Side-chain substitutions in a minibinder against a DUF4160 protein

The target is a DUF4160 domain-containing protein from Negativicutes: MLYKLLGYTIYFWSGDAGEPVHVHVCQGRPTENATKIWVGERVILEHNKSKIPDADLLKILRFVSQNKKRIIEQWNKHFGI

The starting design is a 65-residue minibinder with two helices: SKADLIKKFIKEAKDFPNALVKYVEAAKKAKKDGSKKAREEAEKAKDNAENSFDILPHILKMIFQ

This is the structural model for those sequences.
């Protein structure tokens, strides 16, 4: 778990190794339908299968964008890259 | 609602030019001052302007859904 925001959890999996940097967003426990956001020079919403309301999703996207350097750093540290 | 999303887009679109002006002013100060503090403030202002710009496409996509 990386962050909690507005009752959502923002995290990445240990099994995400080999993919581009991204985070999952869920309300409550992690699920396979968690919203997925790629984190790089731009922050890109892959999908919103968990159907987070637009107002919350924009707040989450802004938060992820503001923290993207820290998220990338945490990813690289976790996967030893 | 789409009306709320349009209102949010307009606000963010107005905020971005202001953030860009802040970056330009901080960059001018950093060039003239040369200090580490001035360079760090310019870098923060740059990050803020980039983050402000980054949100606009997301709002636009939501409006056109």
């Amino acid at each position: 778990m990386l962050y909690k925001l507005l009752g959502y959890t923002i995290y990445f999996w240990s099994g995400d190794a080999g993919e581009p940097v991204h985070v999952h967003v869920c309300q409550g426990r992690p699920t396979e339908n968690a919203t997925k956001i790629w984190v790089g020079e731009r922050v890109i919403l892959e999908h919103n299968k968990s159907k987070i309301p637009d107002a919350d999703l924009l707040k989450i996207l802004r938060f992820v964008s503001q923290n993207k350097k820290r998220i990338i750093e945490q990813w690289n540290k976790h996967f030893g890259i | 609602s789409k009306a709320d999303l349009i209102k949010k887009f307009i606000k963010e679109a107005k905020d971005f030019p202001n953030a860009l002006v802040k970056y330009v002013e901080a960059a001018k100060k950093a060039k003239k001052d040369g200090s580490k503090k001035a360079r760090e403030e310019a870098e923060k202002a740059k990050d803020n302007a980039e983050n402000s710009f980054d949100i606009l496409p997301h709002i636009l996509k939501m409006i056109f859904q």

The site joins target strand residues V43 to E46, preceded by loop residue R42, to a helical surface bearing hydrophobic L57, L58 and L61 and basic R62, K68 and K69. Initially, binder I55, I59 and M62 cover the leucines, binder D54 and H58 hydrogen-bond to the strand, and binder E12, E43 and D47 form salt bridges. All structures here are computer models, and the effects on binding are predicted from them rather than measured. Each step mutates the reference, meaning the best design so far.

1. L5Y+I55Q+P57F is predicted to be severely damaging. In the reference, binder I55 rests against target L58, L61 and R62, while binder L5 and P57 only graze the site. The variant cannot be placed reliably. A polar glutamine may suit the leucines poorly, but the three mutations cannot be separated.

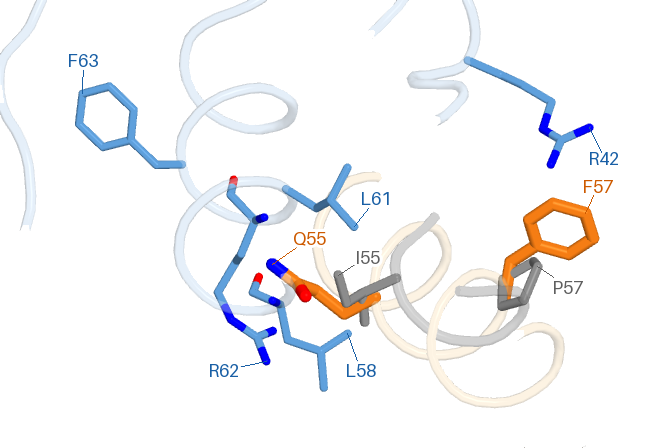
I55Q and P57F, overlaid on the earlier pose, with old side chains in gray, new ones in orange and target R42, L58, L61, R62 and F63 in blue. Dashes in these pictures mark polar contacts in a single prediction; the description keeps to bonds found in a majority of the models.

2. H58N is predicted to bind better and becomes the reference. Histidine hydrogen-bonds to the backbone of target V43, whereas asparagine reaches the backbones of both V43 and L45 and still touches target L61. Its amide, both donor and acceptor, plausibly matches the exposed strand edge. Binder K61 also gains a bond to the target L45 backbone, and binder D54 loses its strand bond but pairs with target K68.

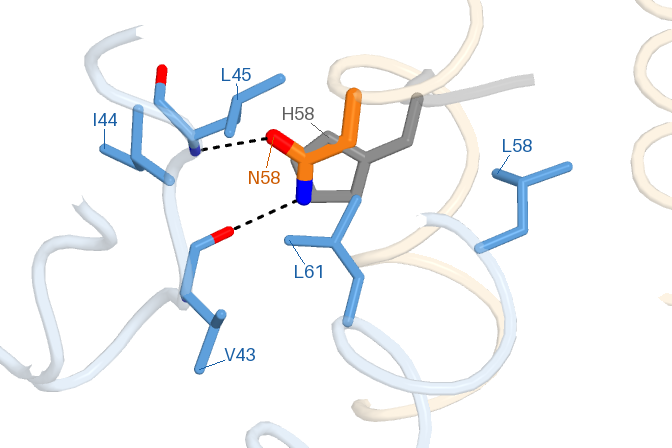
H58N with target V43, I44, L45, L58 and L61.

3. L5F+E43Q+I55V ranks far lower. The original residues meet target D54, K69 and L58, respectively, and no dependable model shows what replaces those contacts. As in step 1, an aromatic residue at binder position 5 accompanies the loss of I55, so either change could be responsible.

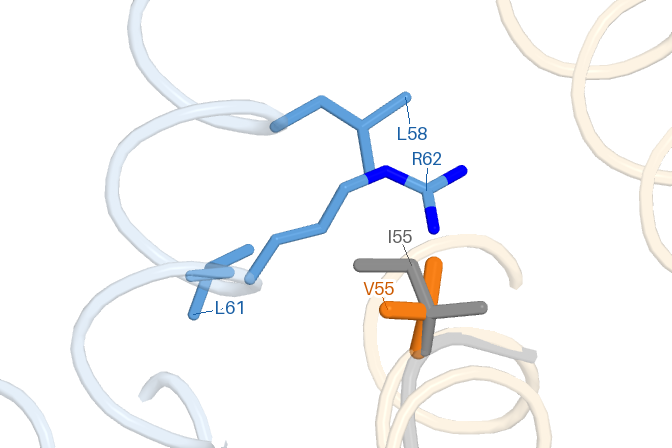
I55V beside target L58, L61 and R62.

4. E12R is expected to hurt. A salt bridge to target R62 gives way to two neighbouring positive charges, which probably repel. Binder N51 and D54 also lose their hydrogen bonds to target S65.

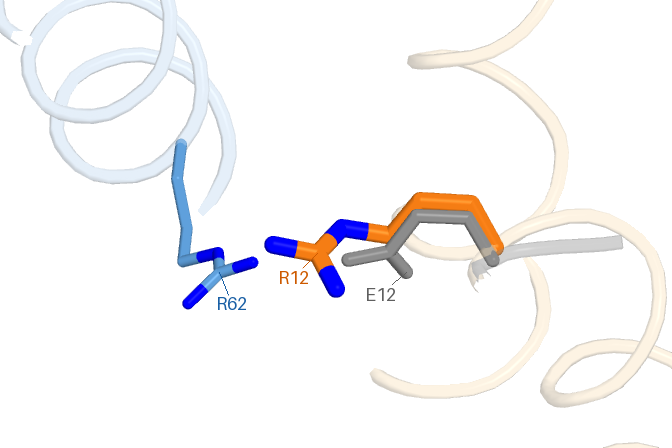
E12R and target R62.

5. E12W is predicted to be tolerated, leaving the reference unchanged. Tryptophan also gives up the bridge to target R62 and makes no lasting contact of its own. This suggests that the penalty in step 4 comes from adding positive charge more than from losing the bridge.

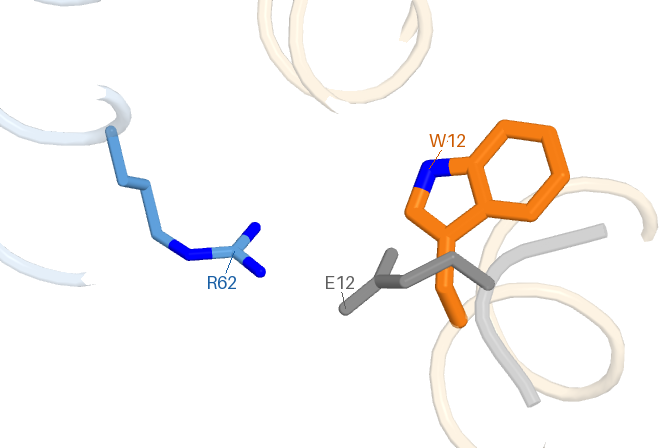
E12W and target R62.

6. E43D ranks level with the reference and is not retained. Aspartate keeps the charge but is one methylene shorter, and the salt bridge to target K69 disappears at no evident cost.

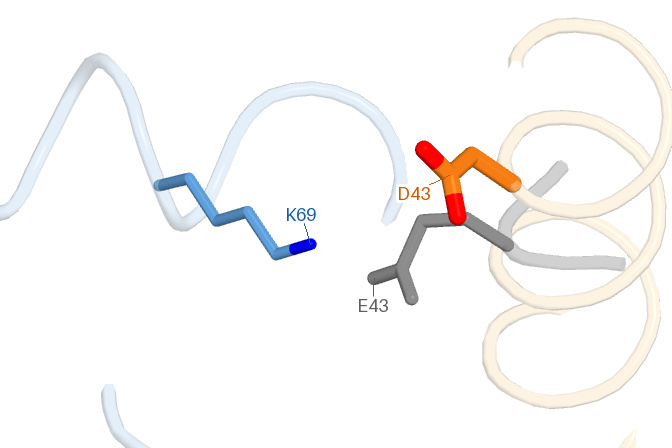
E43D shown with target K69.

7. E43G likewise leaves predicted binding about the same. Removing the side chain again breaks the bridge to target K69, while binder N51 gains hydrogen bonds to target R62. Binder E43 stays but appears dispensable, perhaps because binder D47 pairs with the same lysine.

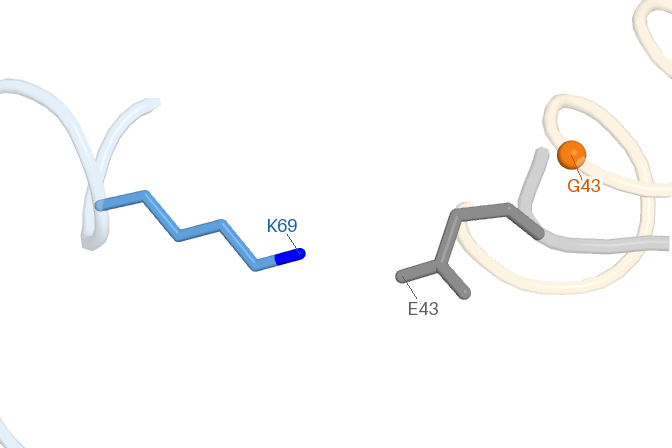
E43G shown with target K69.

8. N58L yields a poorer predicted binder. The new leucine lies against target V43 and L61, but its side chain cannot form the hydrogen bonds to the target strand. The bridge from binder D47 to target K69 is also lost. Hydrophobic contact seems an inadequate substitute for satisfying the polar backbone here.

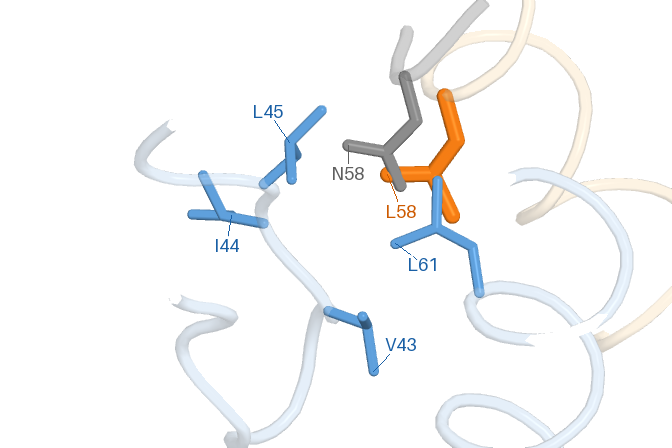
N58L with target V43, I44, L45 and L61.

9. L5M is expected to neither help nor hurt, and is set aside. Methionine touches target D54 just as leucine does. The position thus accepts another flexible nonpolar chain, although this does not settle whether it accepts a ring.

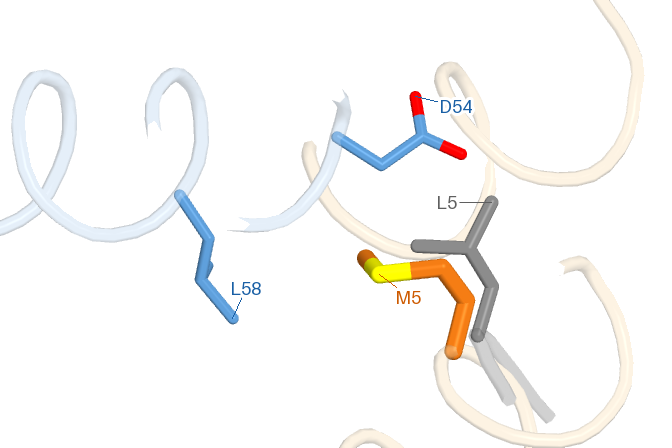
L5M near target D54 and L58.

10. F53Y ranks about the same, so the reference stands. Phenylalanine only brushes target R42, whereas tyrosine lies against it and hydrogen-bonds to it through the binder backbone. The closer contact brings no clear predicted advantage on its own.

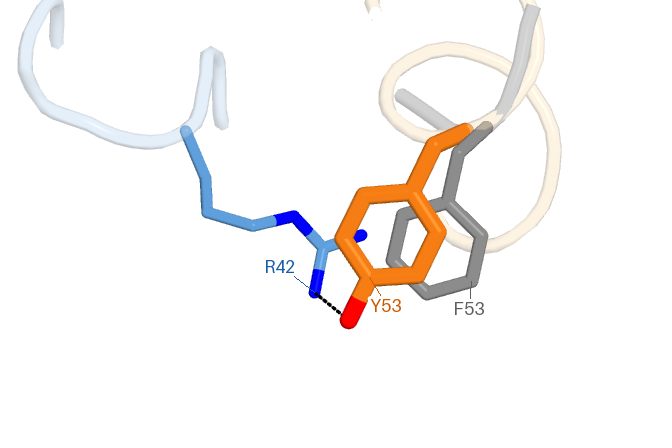
F53Y beside target R42.

11. K8E+A42F+F53Y is predicted to be advantageous, and all three mutations are carried forward. Binder position 8 keeps its contact with target L58, and its like-charge encounter with target R62 becomes a salt bridge. Binder Y53 hydrogen-bonds to target R42, binder D54 regains the target V43 backbone, and binder F42 has no persistent partner. Since F53Y alone is neutral, the charge reversal is a plausible contributor, but no variant isolates it.

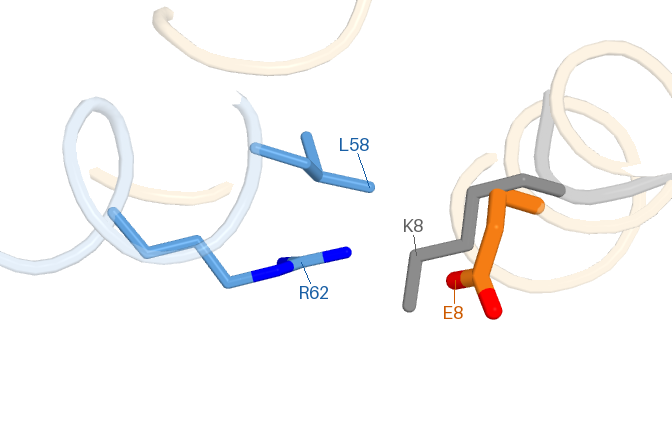
K8E with target L58 and R62.

12. P57M is predicted to bind far better and gives the new reference. Proline scarcely reaches target R42 and methionine has no stable target contact, so direct contacts do not explain the gain. Removing proline restores a backbone NH and may let the second helix settle more favourably. Binder E50 now forms salt bridges with target R42 and K68, although hydrogen bonds to target S65 are lost.

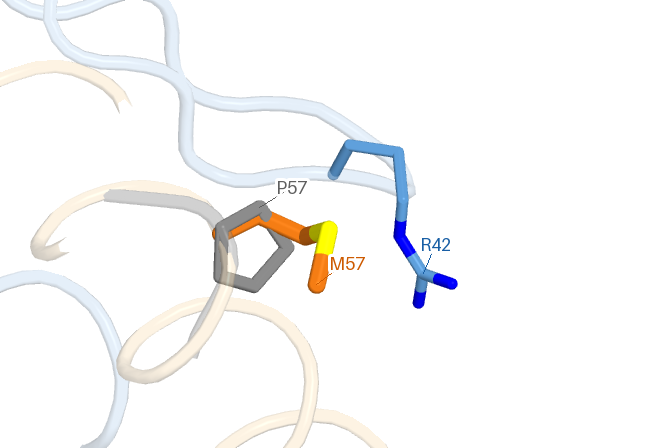
P57M and target R42.

13. K61V makes little difference to the ranking and is not kept. Valine still touches target L45 but lacks lysine's hydrogen bond to its backbone. A new bond from binder Q65 to the backbone of target E46 may compensate.

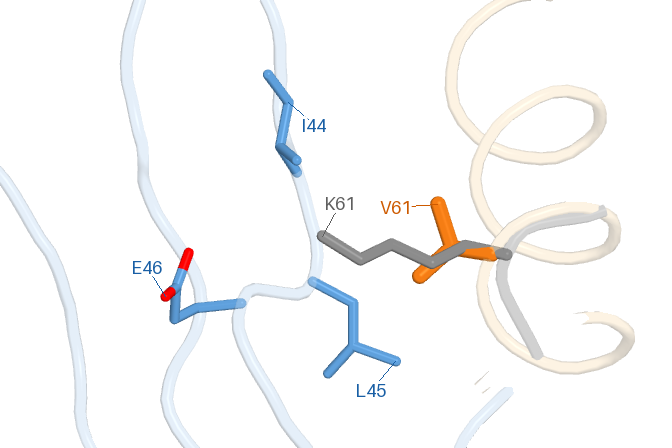
K61V alongside target I44, L45 and E46.

14. V24G+N48K+I59L is predicted to be tolerated, without displacing the reference. Binder positions 24 and 48 have no consistent contact with the target before or after, and leucine at position 59 takes over isoleucine's contact with target L58.

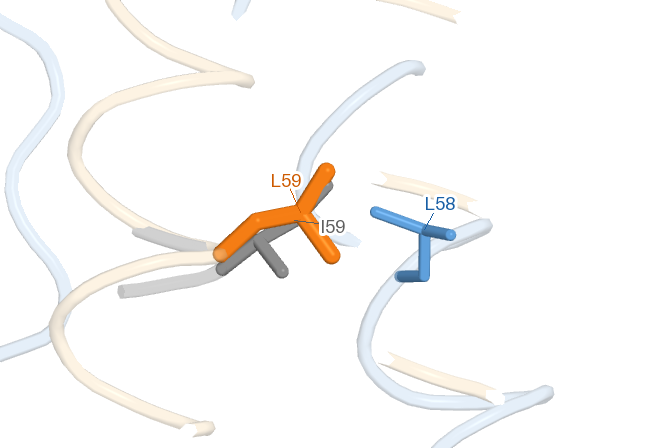
I59L, from the triple mutation, with target L58.

15. I59L alone also ranks alongside the reference, which keeps isoleucine. Either isomer meets target L58, suggesting that nonpolar bulk serves here with either branching pattern. The bridge from binder E50 to target R42 lapses without an apparent penalty.

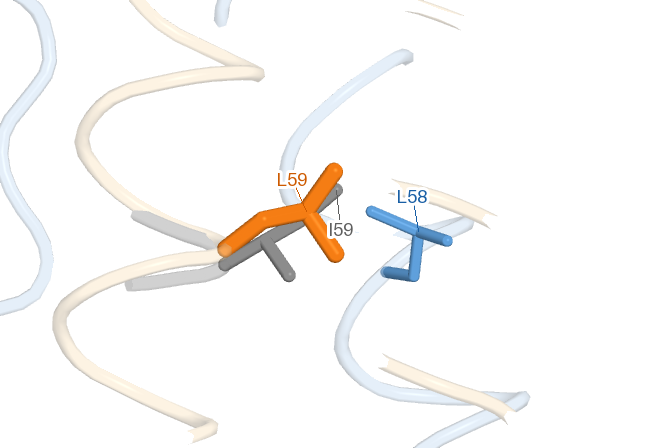
I59L as a single mutation, with target L58.

16. D33E has a neutral predicted effect and is not adopted. Neither acid engages the target steadily, so lengthening the side chain presumably leaves the interface undisturbed.

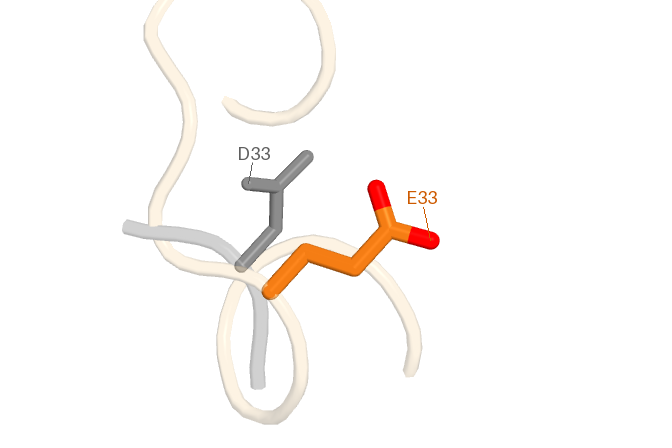
D33E, with no target residue near enough to draw.

17. D54F is predicted to bind far worse. The binder's aspartate forms a salt bridge with target R42 and a hydrogen bond to the target V43 backbone. Phenylalanine touches both residues and target K68 but supplies neither polar interaction, and binder E50 loses its salt bridges too. A bulky, uncharged ring appears ill suited to this basic region.

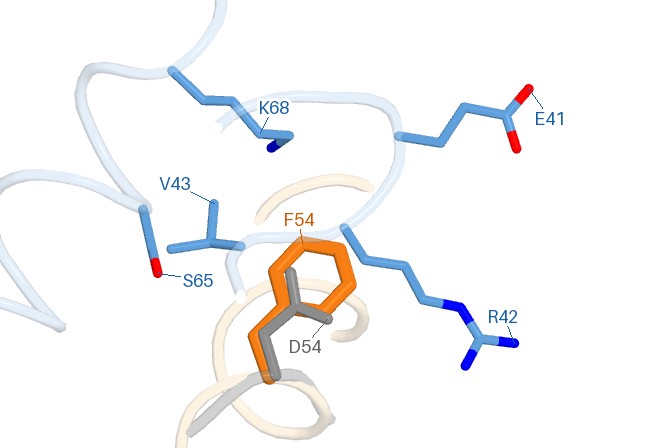
D54F among target E41, R42, V43, S65 and K68.

18. With K11S, predicted binding is essentially unchanged, and lysine is kept. Neither side chain holds a contact with the target, which probably accounts for the indifference.

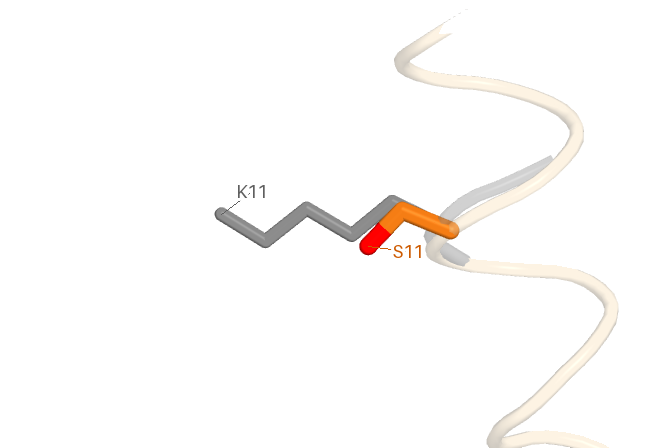
K11S, with no target residue within drawing range.

The best design is the reference from step 12, which carries K8E+A42F+F53Y+P57M+H58N. It ranks far higher than the start, and its interface is modelled with confidence.

Its sequence is: SKADLIKEFIKEAKDFPNALVKYVEAAKKAKKDGSKKAREEFEKAKDNAENSYDILMNILKMIFQ

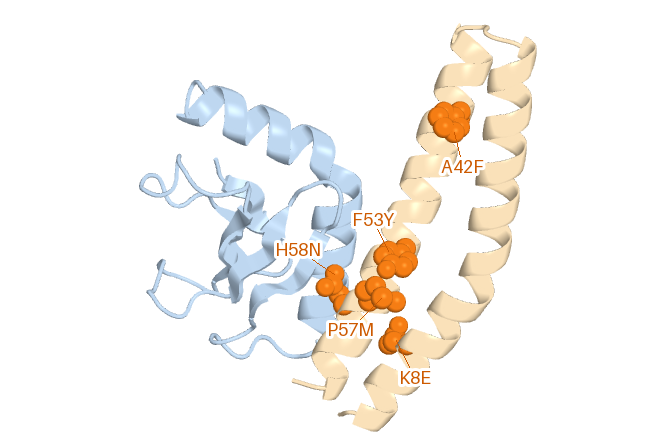
The final complex, with the target in pale blue, the binder in pale orange and side chains that differ from the start as orange spheres.

The predictions favour a binder whose second helix offers polar groups to the target strand and nonpolar ones to the adjacent leucines. Binder position 58 is best served by asparagine, which bonds to the backbones of target V43 and L45, and position 54 by aspartate, which engages target R42 and V43. The hydrophobic replacements tried at these positions are predicted to be damaging. Binder I55, I59 and M62 cover target L57, L58 and L61, with leucine equally acceptable at binder position 59.

Around this core, the models favour acidic residues facing the target's basic ones: binder E8 and E12 near target R62, binder E50 at target R42 and K68, and binder D47 at target K69. Individual bridges, such as those from binder E12 and E43, appear expendable, and the final model shows binder E8 touching only target L58. The predictions argue against positive charge beside target R62 and against proline at binder position 57. They also disfavour replacing binder I55 while introducing an aromatic residue at position 5, although the separate effects of those changes remain unknown.